# Side-chain swaps in a minibinder against a Pyrobaculum heme-binding protein

A phenylalanine, set among leucines and flanked by arginines, marked the largely helical site on the target, a heme-binding protein from Pyrobaculum. The binder was a helical miniprotein of 91 residues. All structures and effects on binding were judgements drawn from a predictive model, and none was measured.

Target sequence: MKILDAIRLGVEKAEAMGIRVAIAVVDLRGEVVAVYKMEGAYPFTPQVAYMKARAAAIFRRPTAELAERASQNLPLYLGLTIHADLIFGKGGLPTTEGGVGVSGGTGDQDEEVAREVAKALS

Starting binder: DDLEDILDRLLGALDDLTDEAFDAALDIVDDAADAMGGADPDDVEIVIALEKWLLSRVRRELKADPDRRPEFKKRAKRIARGFVAHLRLIR

The binder initially met the target mainly through helix 3, with support from the end of helix 4. Each trial altered the parent, meaning the best design up to that point.

## Leu54 to Arg, Arg69 to Lys and Phe72 to Asn

Binder Leu54, in helix 3, rested against target His83, while the binder's Arg69 and Phe72, in helix 4, had no stable target partners. Together the swaps gave a large predicted loss. The variant could not be placed reliably, and no single swap could be blamed.

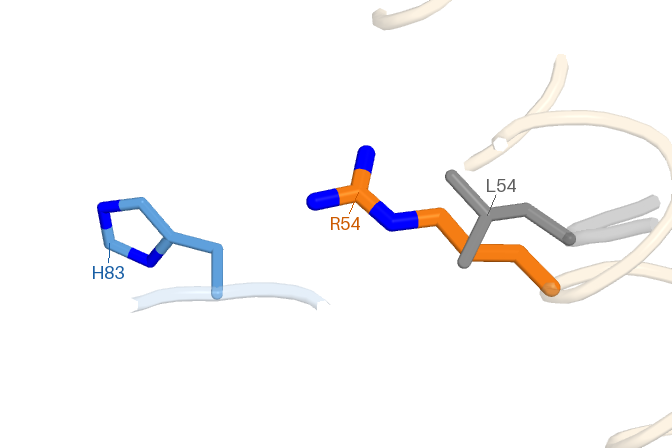
Leu54 to Arg beside target His83, with the old side chain in gray, the new one in orange and target residues in blue. These views use one predicted model apiece and draw its polar contacts as dashes; the text counts only contacts that most of the models share.

## Asp40 to Glu, Asp42 to Glu and Arg57 to His

The binder's loop residue Asp40 formed a salt bridge with target Arg69. In helix 3, Asp42 paired with target Arg61 and Arg69, and Arg57 lay near the like-charged target Arg54. This variant was a poorer predicted binder, with no dependable pose. Longer acids may have fitted the arginines less well, although the histidine could also have been responsible.

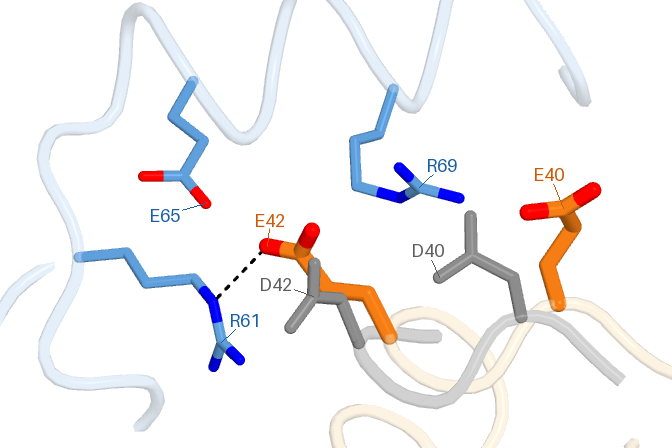
Asp42 to Glu and Asp40 to Glu, with target Arg61, Glu65 and Arg69.

## His86 to Leu

Binder His86, in helix 4, lay against target Leu80 and His83. Leucine was predicted to be very harmful. The complex became too uncertain to read, but the result suggested a need for histidine's flat shape or polarity.

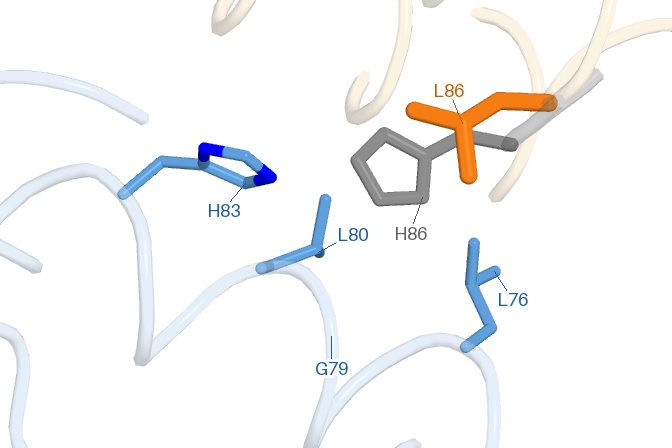
His86 to Leu, with target Leu76, Gly79, Leu80 and His83.

## Leu50 to Asn

From helix 3, binder Leu50 touched target Phe59, Leu80 and His83. The predicted effect of asparagine was strongly negative, and no trustworthy pose emerged. A short, polar amide probably covered this mostly hydrophobic patch poorly.

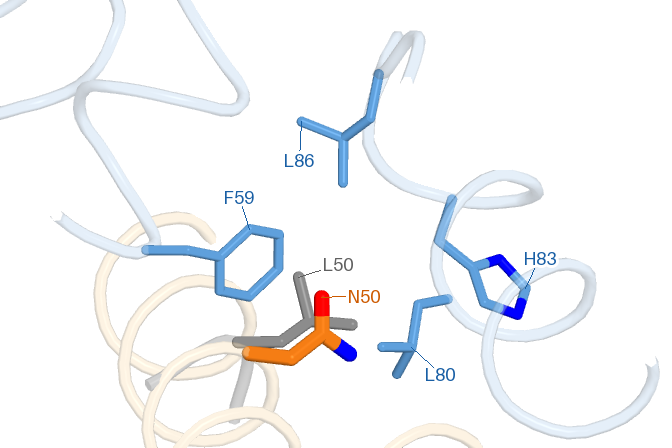
Leu50 to Asn, with target Phe59, Leu80, His83 and Leu86.

## Glu45 to Asp, Leu50 to His and Ile90 to Val

Binder Glu45, in helix 3, paired with target Arg61, Leu50 occupied the patch around target Phe59, and Ile90, in the terminal loop, touched target Leu76. The combination brought a predicted gain and became the parent.

Asp45 and Val90 preserved their predecessors' contacts. His50 still met target Phe59 and Leu80 and added a hydrogen bond to the Leu80 backbone. Binder Leu89 gained contacts with target Asn73 and Pro75, while binder positions 50, 54 and 86 parted from target His83. The hydrogen bond from His50 plausibly helped, but this trial did not isolate it.

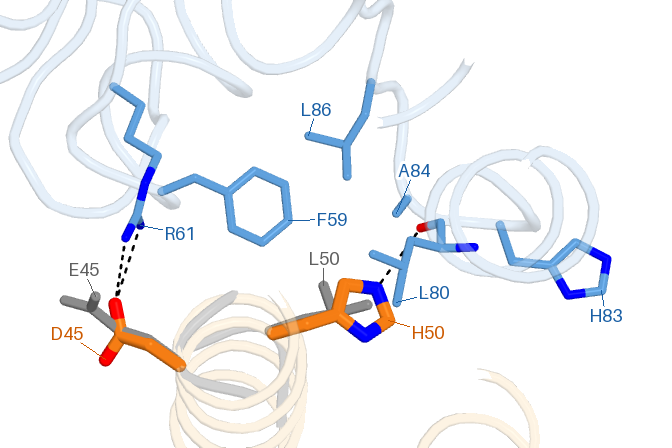
Leu50 to His and Glu45 to Asp, with target Phe59, Arg61, Leu80 and His83.

## Leu54 to Arg

In this parent, binder Leu54 had no consistent target contact. Arginine alone produced a large predicted loss and left the binding pose unresolved. No direct contact of the leucine accounted for this sensitivity.

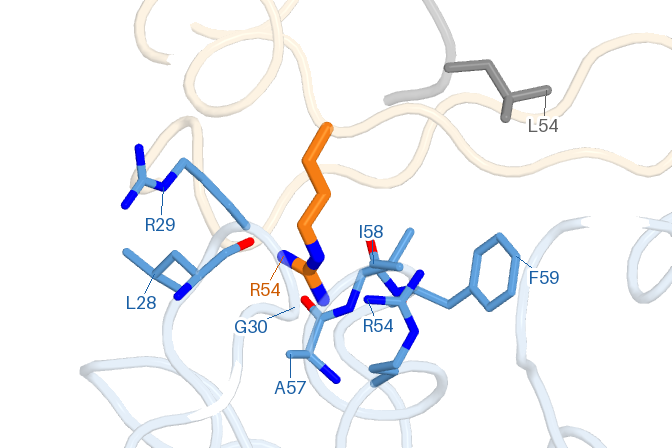
Leu54 to Arg, overlaid on the parent's pose, with target residues including Arg29, Arg54, Ile58 and Phe59.

## Glu51 to Thr

Binder Glu51, in helix 3, made no lasting contact with the target. Threonine was predicted to be helpful and was carried forward. It also lacked a target partner, but binder Trp53 now reached target Leu86, so the swap may have acted by adjusting how the helix sat.

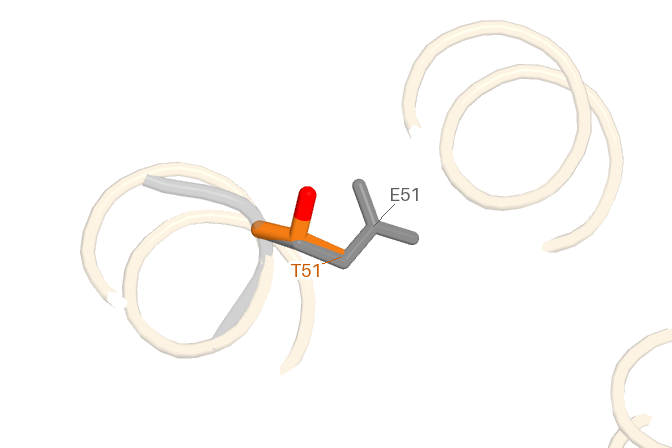
Glu51 to Thr, with no target residue close enough to draw.

## His50 to Trp, Arg57 to Gln and Arg60 to Trp

Along binder helix 3, His50 engaged target Phe59 and Leu80, Arg57 lay near target Arg54, and Arg60 leaned on target Arg29. The triple variant was a far poorer predicted binder.

Trp50 spread onto target Ile58, Ala84 and Leu86 but lacked the backbone hydrogen bond. Gln57 hydrogen-bonded to target Arg29, and Trp60 rested on that same arginine. Meanwhile, binder Trp53 lost target Ala84 and Leu86, and binder Ala49 lost target Phe59. The bulky Trp50 may have displaced its neighbours, though the three effects could not be separated.

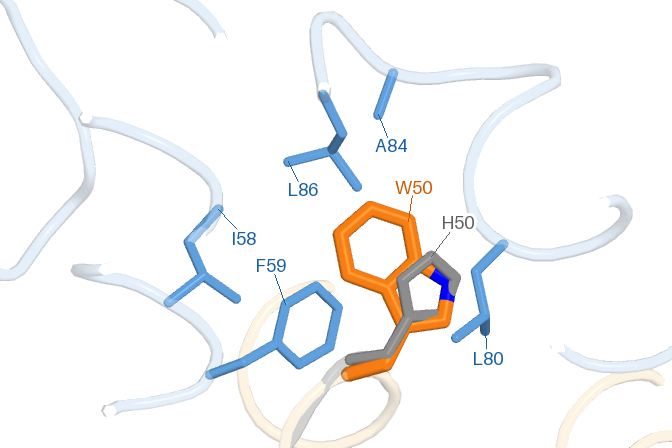
His50 to Trp, with target Ile58, Phe59, Leu80, Ala84 and Leu86.

## Ala35 to Ser

Binder Ala35, in helix 2, had no regular target partner. Serine was predicted to be harmless but offered no advantage, so the parent stood. It too stayed clear of the target. Binder Trp53 lost target Leu86, suggesting that this contact mattered little.

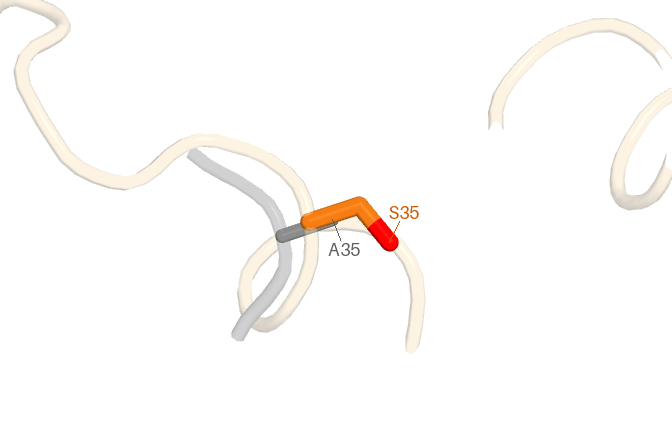
Ala35 to Ser, with no target residue in drawing range.

## Asp2 to Glu

Binder Asp2 lay in helix 1, outside the interface. The predicted effect of glutamate was positive, and the swap was kept. Glu2 did not engage the target either. Binder Arg91 gained a hydrogen bond to the backbone of target Gln72, while binder Ala49 and Trp53 lost target Phe59 and Leu86, respectively. These distant shifts did not clearly explain the gain.

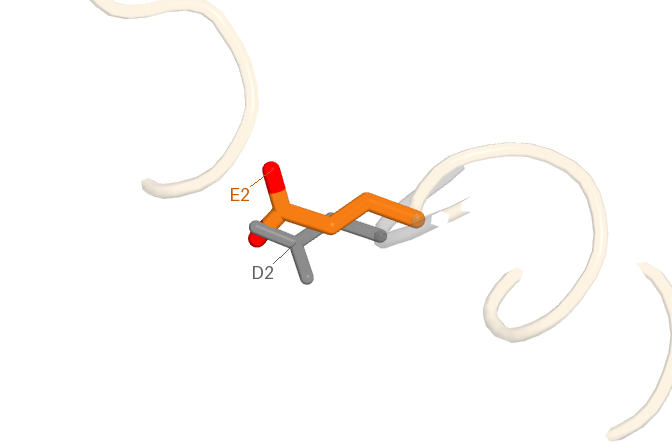
Asp2 to Glu, with no target residue nearby.

## Leu54 to Arg

Binder Leu54 still lacked a stable target contact in a parent that now carried Thr51 and Glu2. The predicted effect of arginine was neutral, and it was not adopted. It only grazed target Ile82 and His83. The contrast with the earlier large loss suggested that its cost depended on the surrounding sequence.

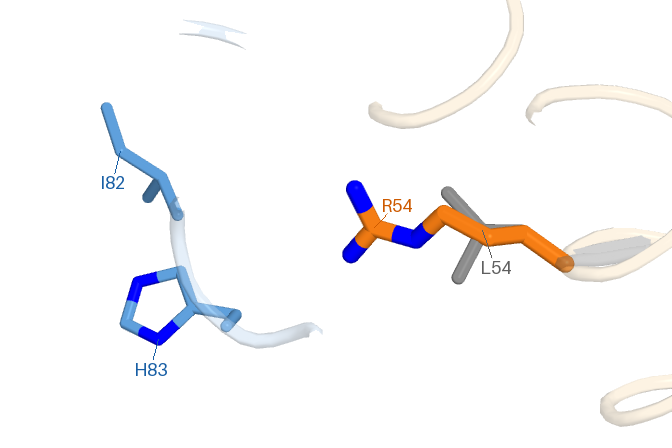
Leu54 to Arg, with target Ile82 and His83.

## Leu54 to Arg, Leu62 to His and Ala85 to Arg

Binder Leu54 and Leu62, in helix 3, and Ala85, in helix 4, all lacked persistent target contacts. The variant was a better predicted binder, and all three swaps entered the parent.

Binder Arg54 again brushed target Ile82 and His83, while His62 and Arg85 found no target partners, leaving the gain unexplained by contacts. Since the first swap alone had been neutral, the benefit probably required at least one of the others.

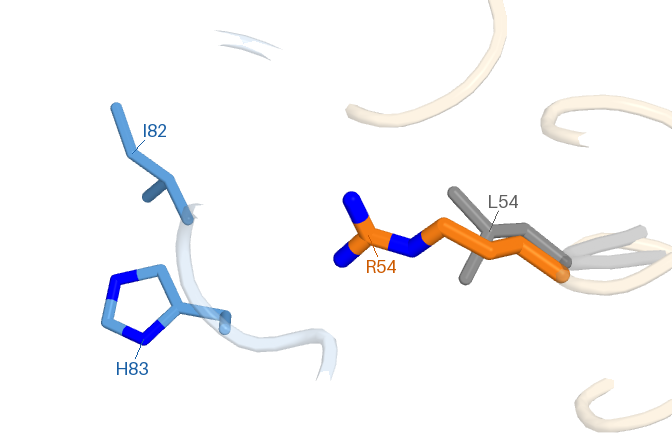
Leu54 to Arg in the triple variant, with target Ile82 and His83.

## Asp43 to Ser

Binder Asp43, in helix 3, formed a salt bridge with target Arg69, lay against target Leu76 and Tyr77, and hydrogen-bonded to that tyrosine. Serine caused a large predicted loss. Only a glancing contact with target Arg69 survived, presumably because serine lacked both the charge and the reach of the carboxylate.

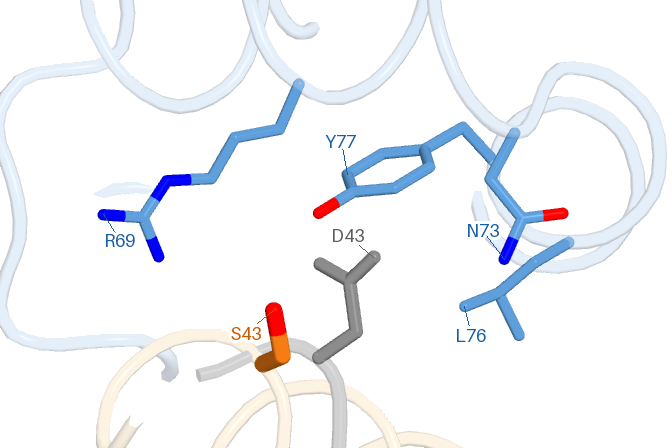
Asp43 to Ser, with target Arg69, Asn73, Leu76 and Tyr77.

## Arg91 to Gln

The binder's C-terminal Arg91 rested on target Asn73. Glutamine left predicted binding about the same and was not retained. It kept that contact, which apparently did not need a positive charge.

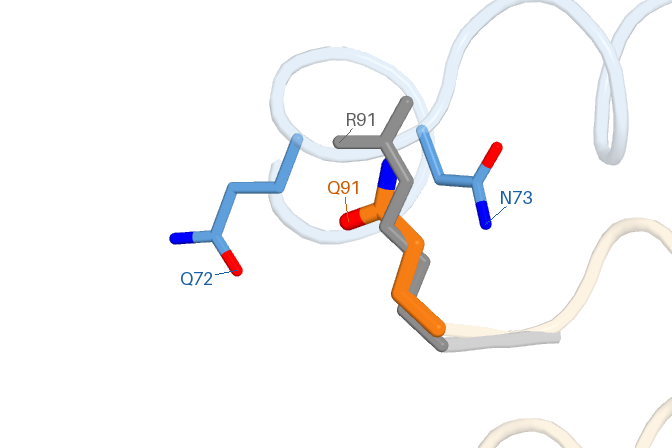
Arg91 to Gln, with target Gln72 and Asn73.

## His50 to Leu

Binder His50 sat against target Phe59 and Leu80 and hydrogen-bonded to the latter's backbone. Restoring the original leucine was predicted to be harmful, so histidine stayed.

Leu50 touched target Phe59, Leu80 and His83, binder Arg54 gained packing and a hydrogen bond with His83, and binder Val90 met target Leu76. These additions apparently did not make up for the missing backbone hydrogen bond. This single swap supported a contribution from His50 to the earlier combined gain.

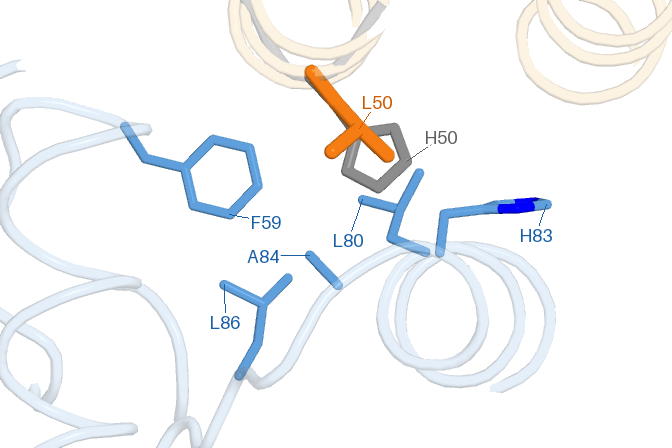
His50 to Leu, with target Phe59, Leu80, His83, Ala84 and Leu86.

## Ile46 to Glu, Arg57 to Tyr and Leu89 to Val

In binder helix 3, Ile46 nestled among target Phe59, Arg61, Leu66 and Tyr77, and Arg57 lay near target Arg54. In helix 4, Leu89 touched target Pro75 and Leu76 and made a backbone hydrogen bond to target Asn73. The predicted effect was strongly negative, with no credible pose. Burying a charge at position 46 was a plausible cause, though it was not tested alone.

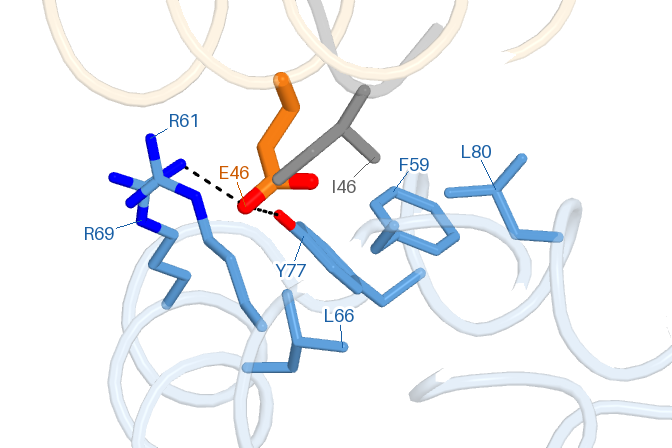
Ile46 to Glu, with target Phe59, Arg61, Leu66 and Tyr77.

## Glu4 to Asp

Binder Glu4, in helix 1, had no sustained target contact. Aspartate gave neither a predicted gain nor a loss, and the parent was unchanged. The shorter acid also stayed off the target, which probably explained the tolerance.

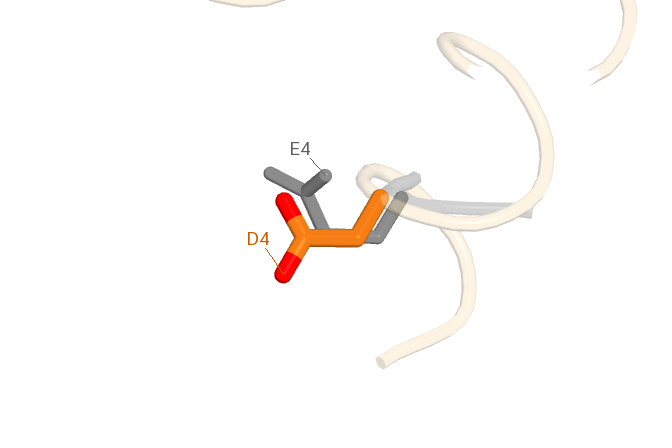
Glu4 to Asp, with no target residue near enough to show.

## The final design and what the target favored

The best design came from the trial combining Leu54 to Arg, Leu62 to His and Ala85 to Arg. It also inherited Glu2, Asp45, His50, Thr51 and Val90. It was a far better predicted binder than the start, with a confidently modelled interface.

Final binder: DELEDILDRLLGALDDLTDEAFDAALDIVDDAADAMGGADPDDVDIVIAHTKWRLSRVRREHKADPDRRPEFKKRAKRIARGFVRHLRLVR

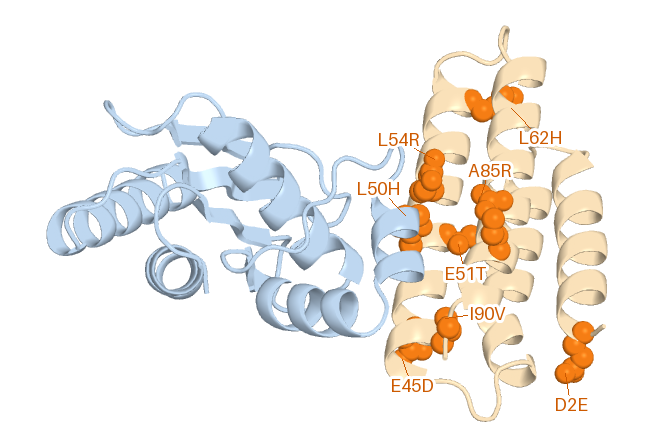
The final complex, with the target in pale blue, the binder in pale orange and side chains that differ from the start as orange spheres.

The predictions favored short acids at binder positions 40, 42 and 43, facing the target's Arg61 and Arg69, with the clearest evidence for Asp43. Beside them, hydrophobic Ile46 covered target Phe59, Leu66 and Tyr77. At position 50 they favored histidine, which could both pack on target Phe59 and hydrogen-bond to the Leu80 backbone. Binder Trp53, never itself swapped, supplied a broad ring against target Arg54, Ile58 and Ala84 and a hydrogen bond to the backbone of target Arg29. On helix 4, the ring of His86 and the aliphatic Leu89 covered the surface around target Leu76.

The predictions disfavored serine at binder position 43, asparagine or leucine at 50, and leucine at 86. A charge at 46, tryptophan at 50 and longer acids at 40 and 42 were also suspect, though only from combined swaps. Arginine at 54 was tolerated only in later parents. Overall, the predictions favored keeping the acidic cluster and both interface histidines, while allowing changes outside the interface, where some gains arose that contacts did not explain.